# A minibinder against a glutamate-bearing helix of a DUF1330 protein

A glutamate stands out at this site, projecting from a helix beside a run of alanine, valine and leucine side chains. It belongs to the target, a DUF1330 domain-containing protein from Streptomyces sp. GMY02, and the binder is an 85-residue minibinder. All structures and binding outcomes here are computed, not measured.

Target sequence: MNAYVIAESRILDSESGALARYVEIALPSISRYDGRVIASGGSPEVAEGHWEPDVTFAVVEFPAMDRAREWYHSGEYAGALEIARTEMNRCLVFSEGYPANI

Starting binder: GARRAAQKLIDLGLDPKDRDFLERFARKLLRAAARLRRAMAAGDPDEDEIEAIKKELRDLFTALAKKYKRQDLIIFLNMEVYMPQ

Backbone model:
């Protein structure tokens, strides 16, 4: 039903302003495709294991997997995607949510 | 206002001892945001002026994130400026 985009990103140069340029494009594009940022952080509290320093994360909820895919491939997101490809090292995945009654 | 914005930053975990600094920062941020809204609402908007103000905002976001070593502040501040209410 709902779909989730889960991303972890390392900004190659944290003083370059790359993240600010990325979100200026990415956040409106997410809203245009009915997405919603439901969690994000720059230095999550590590309860167990290793988390690479200077990795940010985001969880974005979309109303459907097809909508998340449309967003990712959209002209509205394209400029942000280019910034991510050239100024970040990241992993971005799509996952379907559970049905309401599991 | 600036006092409310500074409190939101403290609620995100920034040091309450920095309230006066955060209020001054929030004042700069809100003034730039207001200038942006006026420039975008002009009858014949000046794209170079709009881009310059957006860059000023990005520099403010980045500076605060650097000061506190909190890159997530960039995301929060962008939402505060561009998604008011």
């Amino acid at each position: 039903m709902n779909a989730y985009v889960i991303a972890e990103s390392r900004i190659l140069d944290s003083e370059s302003g790359a993240l600010a340029r990325y979100v200026e494009i990415a956040l409106p594009s997410i809203s245009r495709y009915d997405g919603r940022v439901i969690a994000s952080g720059g230095s999550p509290e590590v309860a167990e294991g290793h988390w690479e320093p200077d990795v940010t994360f985001a969880v974005v909820e979309f109303p459907a997997m097809d909508r998340a895919r449309e967003w990712y491939h959209s002209g509205e997101y394209a400029g942000a995607l280019e910034i991510a490809r050239t100024e970040m090292n990241r992993c971005l995945v799509f996952s379907e949510g559970y049905p309401a009654n599991i | 206002g600036a006092r409310r914005a500074a409190q939101k930053l403290i609620d995100l975990g920034l040091d309450p001892k920095d309230r006066d600094f955060l209020e001054r920062f929030a004042r700069k941020l809100l003034r730039a945001a207001a200038r942006l809204r006026r420039a975008m609402a002009a009858g014949d908007p000046d794209e170079d002026e709009i881009e310059a103000i957006k860059k000023e905002l990005r520099d403010l976001f980045t500076a605060l994130a650097k000061k506190y070593k909190r890159q997530d502040l960039i995301i929060f501040l962008n939402m505060e400026v561009y998604m008011p209410q």

That glutamate is the target's Glu24. From the binder's third helix, Arg58 forms a salt bridge with it, Lys54 rests against it and Glu51 brings a like charge close. The binder's fourth helix runs past the target's Leu19, Val23 and Leu27. Each candidate is built on, and compared with, the best design so far, which I call the working design.

## Around the target's Glu24 and Val23

Lys54Gly/Asn78Val probably leaves the binder holding the target far less tightly. Beforehand, binder Lys54 lies against target Glu24, and binder Asn78 against target Val23 and Leu27. Glycine removes a favorable charge, and both it and the branched valine are poorer helix formers than lysine. The candidate has no reliable placement on the target, so those remain possible causes only.

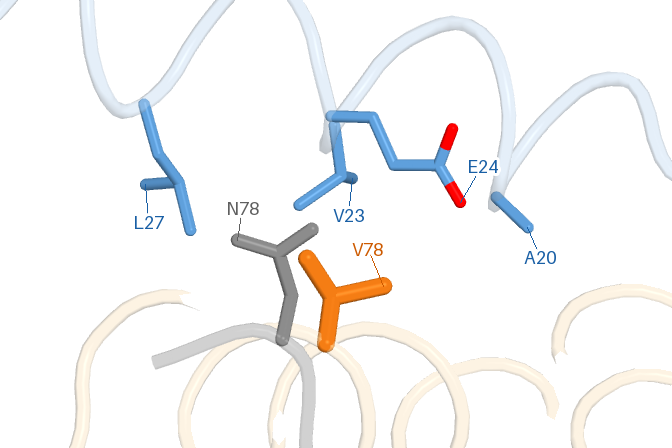
Asn78Val beside target Ala20, Val23, Glu24 and Leu27, with the old side chain gray, the new one orange and target residues blue. Dashes in these pictures mark polar contacts in a single prediction; only those that persist from model to model count as bonds in the text.

Introducing Lys54Leu/Arg58Glu is predicted to lower binding sharply. Binder Arg58 normally lies along target Ala20 and Arg21 while pairing with Glu24. These edits remove both positive charges facing that glutamate and add a negative one. Repulsion is a reasonable inference, though no trustworthy complex emerges to show it.

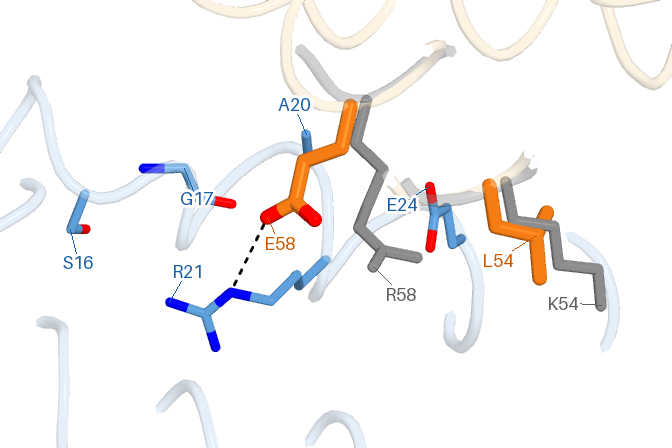
Arg58Glu and Lys54Leu near target Ala20, Arg21 and Glu24.

Here's the takeaway for Lys54Trp/Ile75Leu: modelled binding deteriorates badly. A bulky ring replaces the binder lysine beside target Glu24, while position 75, which only grazes target Val23, Leu27 and Ser40, changes shape. The docking becomes uncertain, and I can't tell which edit is responsible.

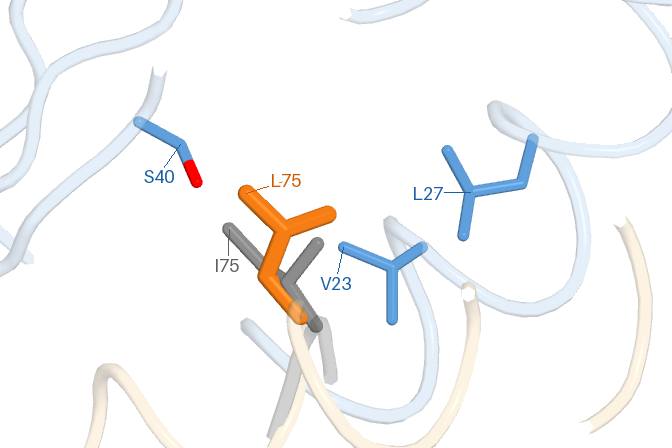
Ile75Leu near target Val23, Leu27 and Ser40.

With Arg58His/Met83Gln, binding drops steeply, per the model. Histidine is shorter than arginine and mostly neutral, so it is unlikely to preserve the salt bridge to target Glu24. Binder Met83 only brushes target Ser31 at this stage. That makes position 58 the likelier cause, but there is no dependable structure to check.

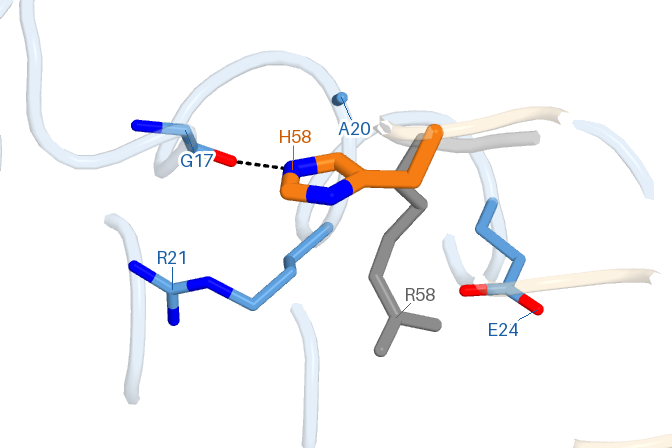
Arg58His near target Gly17, Ala20, Arg21 and Glu24.

## The start of the binder's fourth helix

Lys54His/Asp72Thr probably makes binding much weaker. Binder Asp72 sits against target Gly41 and Gly42, where the lack of side chains leaves backbone exposed. Threonine changes both shape and charge there, while histidine gives up most of the positive charge beside target Glu24. The model cannot settle on a binding mode.

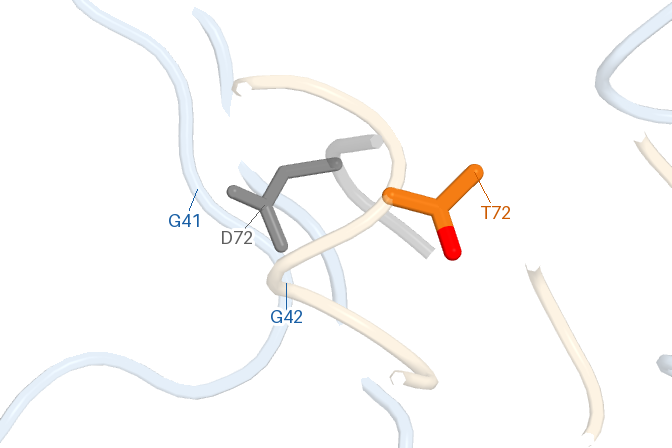
Asp72Thr by target Gly41 and Gly42, with the variant laid onto the earlier design's pose.

Introducing Arg58Lys/Gln71Glu is expected to cut binding heavily. Lysine keeps the charge facing target Glu24, though with different reach and hydrogen bonding. Binder Gln71, which touches target Thr56, becomes acidic. Again no convincing complex forms, so the edits can't be separated, and the starting sequence is still the working design.

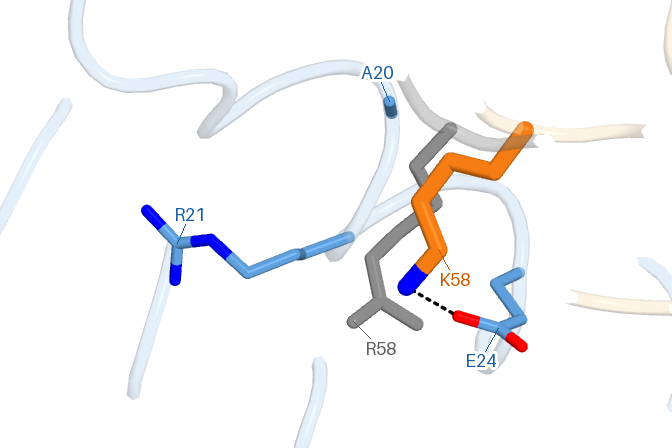
Arg58Lys near target Ala20, Arg21 and Glu24.

## Across the target's Val23, Leu27 and Val37

For Asn78Gly/Met79Gln, the takeaway is that predicted binding improves greatly. Binder Asn78 was pressed against target Val23 and Leu27, which glycine only skims. Position 79 goes from grazing target Leu27 to resting on Val37. Elsewhere, binder Phe61 and Ile74 gain contact with target Val23, and binder Tyr82 with target Glu24.

My inference is that removing a polar side chain from this hydrophobic patch lets the surrounding residues settle onto it, although neither edit is tested alone. Both carry forward into the new working design.

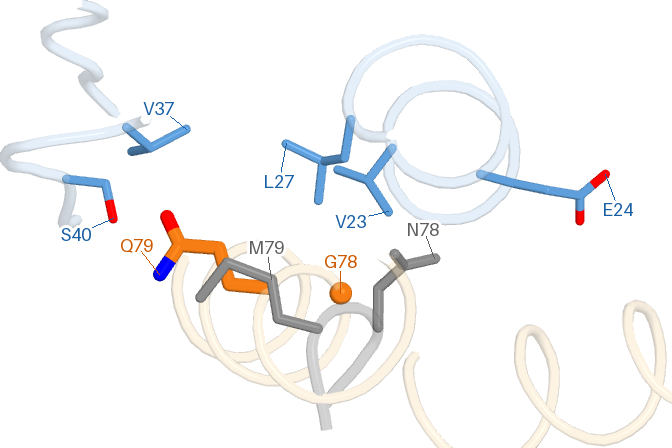
Asn78Gly and Met79Gln with target Val23, Glu24, Leu27, Val37 and Ser40.

## The binder's third helix over the target's Ala20

With Leu60Tyr/Thr62Asn, binding rises, per the model. Binder position 60 makes no consistent target contact as either residue. Thr62 lightly touches target Ala20, and asparagine adds a glancing contact with target Gly17. Such small changes don't explain the gain. Both edits join the working design.

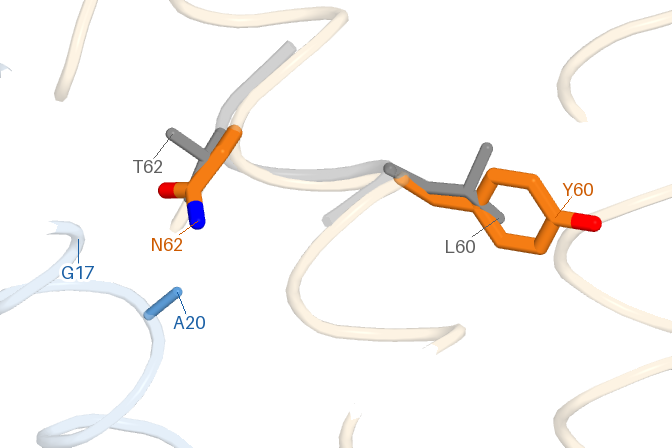
Thr62Asn and Leu60Tyr, with target Gly17 and Ala20.

Arg58Trp/Met83Leu probably leaves the binder gripping less tightly. Tryptophan still covers target Ala20 and Arg21, but offers Glu24 a hydrogen bond in place of a salt bridge. Binder Met83 by now spans target Leu27, Ile30 and Ser31, whereas the shorter leucine keeps only Leu27.

There is some compensation: binder Lys54 pairs with target Glu24, binder Glu51 no longer crowds it, and binder Gln79 and Tyr82 reach target Leu27 and Val23, respectively. Apparently that does not offset the losses.

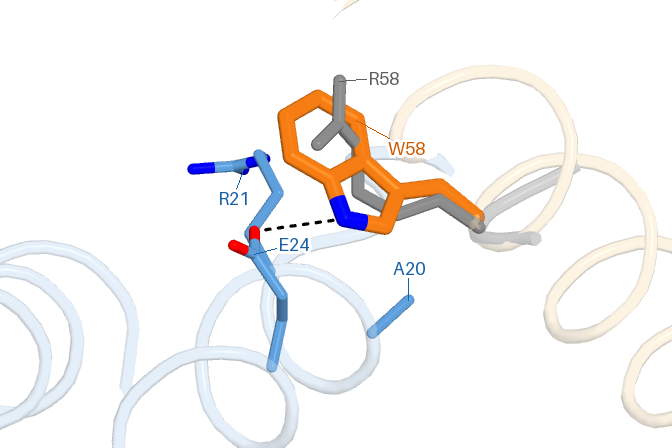
Arg58Trp against target Ala20, Arg21 and Glu24.

Introducing Arg58Tyr/Phe61Leu is predicted to lower binding. Tyrosine stays on target Ala20 and Arg21 but loses the salt bridge, which again passes to binder Lys54. The binder's Phe61 ring covers target Ala20 and Val23, while leucine holds no lasting contact. Binder Ile75 and Tyr82 pick up hydrophobic contacts, yet the lost ion pair, the lost ring or both seem to matter more.

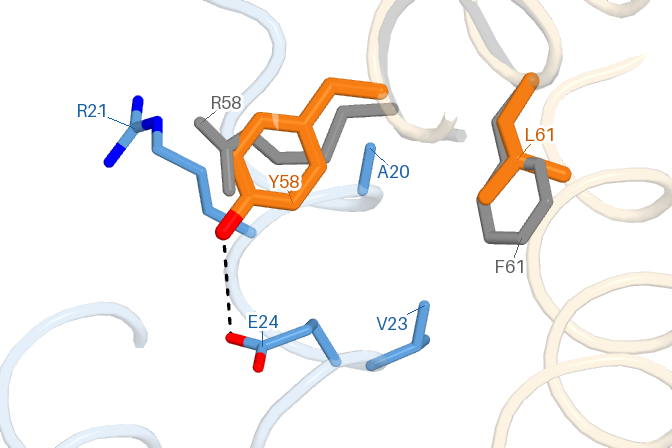
Arg58Tyr and Phe61Leu near target Ala20, Arg21, Val23 and Glu24.

The takeaway for Arg58Pro/Asp72Ile is that computed binding deteriorates severely. Proline cannot pair with target Glu24 and is likely to distort the binder's third helix. Isoleucine puts a greasy, branched group where aspartate met target Gly41 and Gly42. No credible bound arrangement remains to show which matters more.

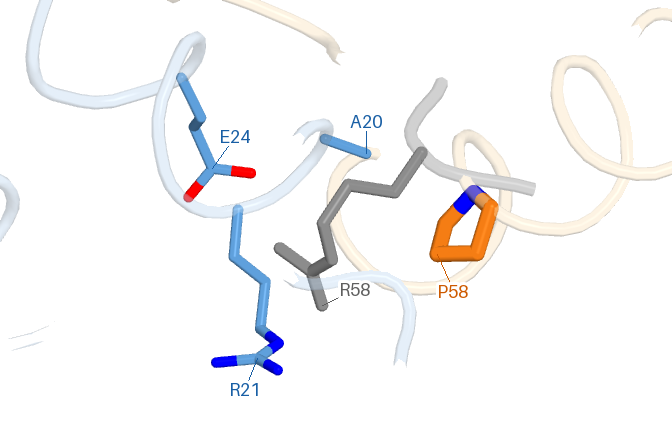
Arg58Pro near target Ala20, Arg21 and Glu24, with the variant laid onto the earlier design's pose.

## The rim and the fourth helix's contact face

With Lys66Tyr/Gln79Met, binding holds about steady, per the model. Binder Lys66 gives up its salt bridge to target Glu15, which tyrosine merely brushes. Methionine at 79 rests on target Val37 as glutamine did, and binder Met83 now reaches it too.

Unless the effects cancel, that salt bridge is dispensable and position 79 accepts either long side chain. This hints that Gly78 drove the earlier gain. The working design stays as it is.

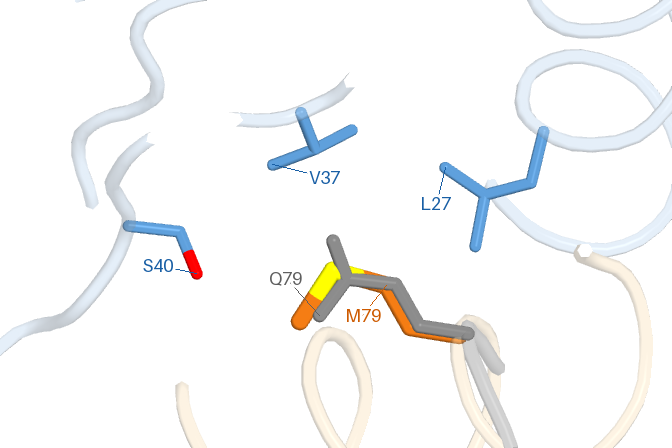
Gln79Met near target Leu27, Val37 and Ser40.

Ile74Leu/Tyr82Phe probably loosens the binder's hold. Binder Ile74 touches target Leu19, Ala20 and Val23, and leucine loses Val23. Phenylalanine at 82 keeps target Glu24 and Pro28 and adds Val23, but lacks tyrosine's hydroxyl. Isoleucine's shape may fit better, or the hydroxyl may suit the acidic neighborhood.

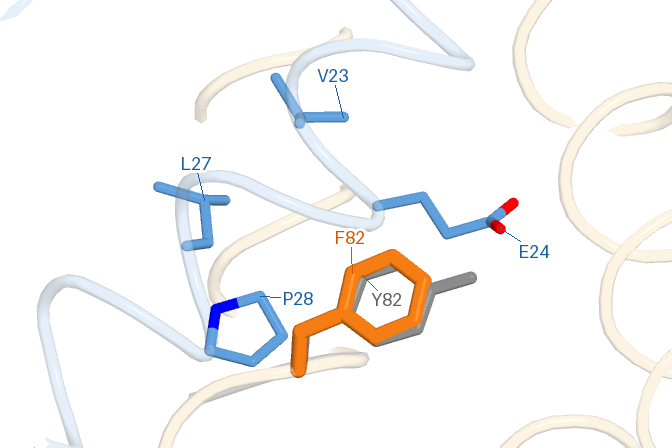
Tyr82Phe with target Val23, Glu24, Leu27 and Pro28.

Introducing Gln71Arg/Ile74Asn is expected to reduce binding. Binder Gln71 only skims the target, whereas arginine lies against target Ile11 and Ser14 and forms a salt bridge with target Asp54. Meanwhile, asparagine at 74 loses target Val23 and sets a polar amide against Leu19 and Ala20, and binder Lys66 loses its pairing with target Glu15. A new ion pair at the edge apparently cannot make up for the rest.

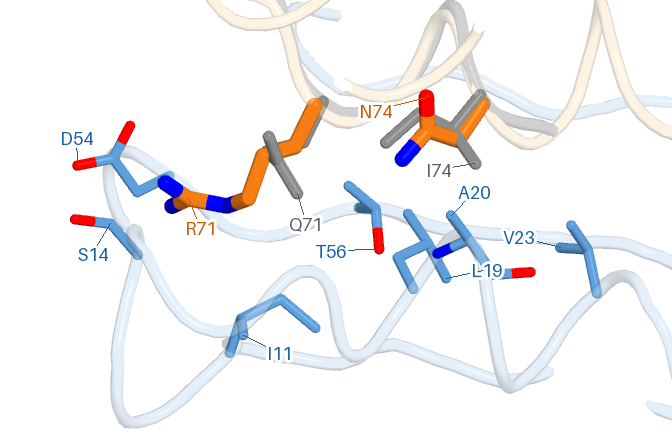
Ile74Asn and Gln71Arg among target Ile11, Ser14, Leu19, Ala20, Val23, Asp54 and Thr56.

## Facing the target's Ala20, Arg21 and Glu24

Here's the takeaway for Arg58Val/Gln71His: predicted binding falls a long way. Valine keeps contact with target Ala20 and Arg21 but cannot pair with Glu24, and it is a poorer helix former. Histidine at 71 only grazes target Leu19 and Thr56, and binder Lys66 lets go of target Glu15. Binder Lys54 again bridges to Glu24 without rescuing the candidate, which suggests that the position of the charge matters.

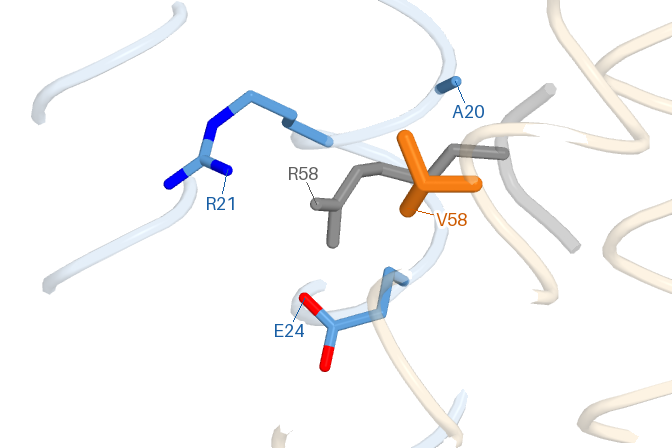
Arg58Val near target Ala20, Arg21 and Glu24.

With Lys54Ala/Arg58Lys, modelled binding stays about level. Lysine at 58 preserves both the salt bridge to target Glu24 and the contacts with Ala20 and Arg21, while alanine at 54 hardly reaches the glutamate. Binder Glu51 no longer sits close to it, and binder Tyr82 gains target Val23 and Leu27.

So a single well-placed positive charge seems enough here. The earlier failure involving Arg58Lys may reflect its partner, Gln71Glu, or the weaker starting interface. The working design is unchanged.

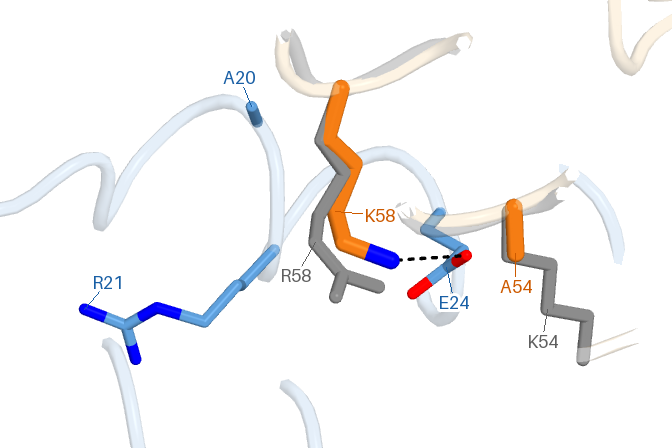
Arg58Lys and Lys54Ala with target Ala20, Arg21 and Glu24.

Lys54Gln/Phe61Arg probably leaves the binder attached far less tightly. Glutamine still lies against target Glu24. Arginine at 61 trades the ring's coverage of target Ala20 and Val23 for a hydrogen bond to the Ala20 backbone, and binder Ile74 loses Val23 as well. Since position 54 has just tolerated alanine, putting a charge on this hydrophobic patch is the likelier culprit.

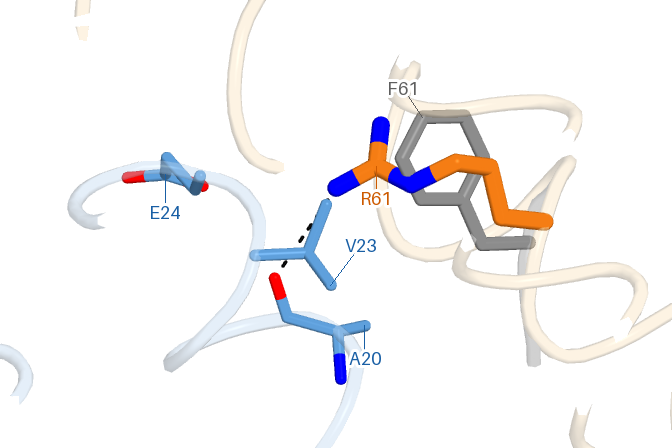
Phe61Arg near target Ala20, Val23 and Glu24.

## What this target wants from a binder

The best design overall carries Leu60Tyr/Thr62Asn/Asn78Gly/Met79Gln. It is predicted to bind far better than the start, with a confidently modelled interface.

Final binder: GARRAAQKLIDLGLDPKDRDFLERFARKLLRAAARLRRAMAAGDPDEDEIEAIKKELRDYFNALAKKYKRQDLIIFLGQEVYMPQ

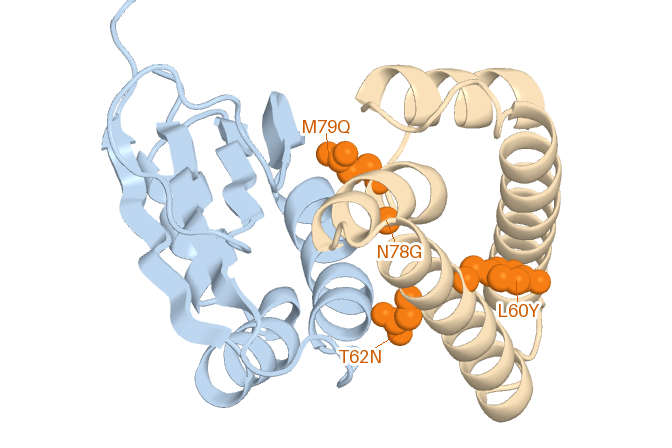
The whole final complex, with the target pale blue, the binder pale orange and the side chains that differ from the start as orange spheres.

The predictions favor a long, positive side chain at binder position 58, lying along target Ala20 and Arg21 and pairing with Glu24. Arginine serves, as does lysine in the improved design. Every candidate with a neutral or acidic residue there fares worse.

They also favor hydrophobic cover over target Leu19, Ala20 and Val23, supplied by binder Phe61 and Ile74, with glycine at 78 apparently leaving room. Farther along, binder Tyr82 meets target Glu24 and Pro28, and binder Met83 spans target Leu27, Ile30 and Ser31. Asp72 is worth keeping against the target's glycine pair, though both candidates that replace it lose a reliable placement altogether and so say little about why. Tyr60 and Asn62 help as a pair, for unclear reasons.

Binder positions 54, 66 and 79 look more forgiving in the improved design. Because edits always come in pairs, these assignments are inferences. On that evidence, the predictions argue against removing the charge at 58, putting polar groups at 61 or 74, or trading central hydrophobic contact for a salt bridge at the rim.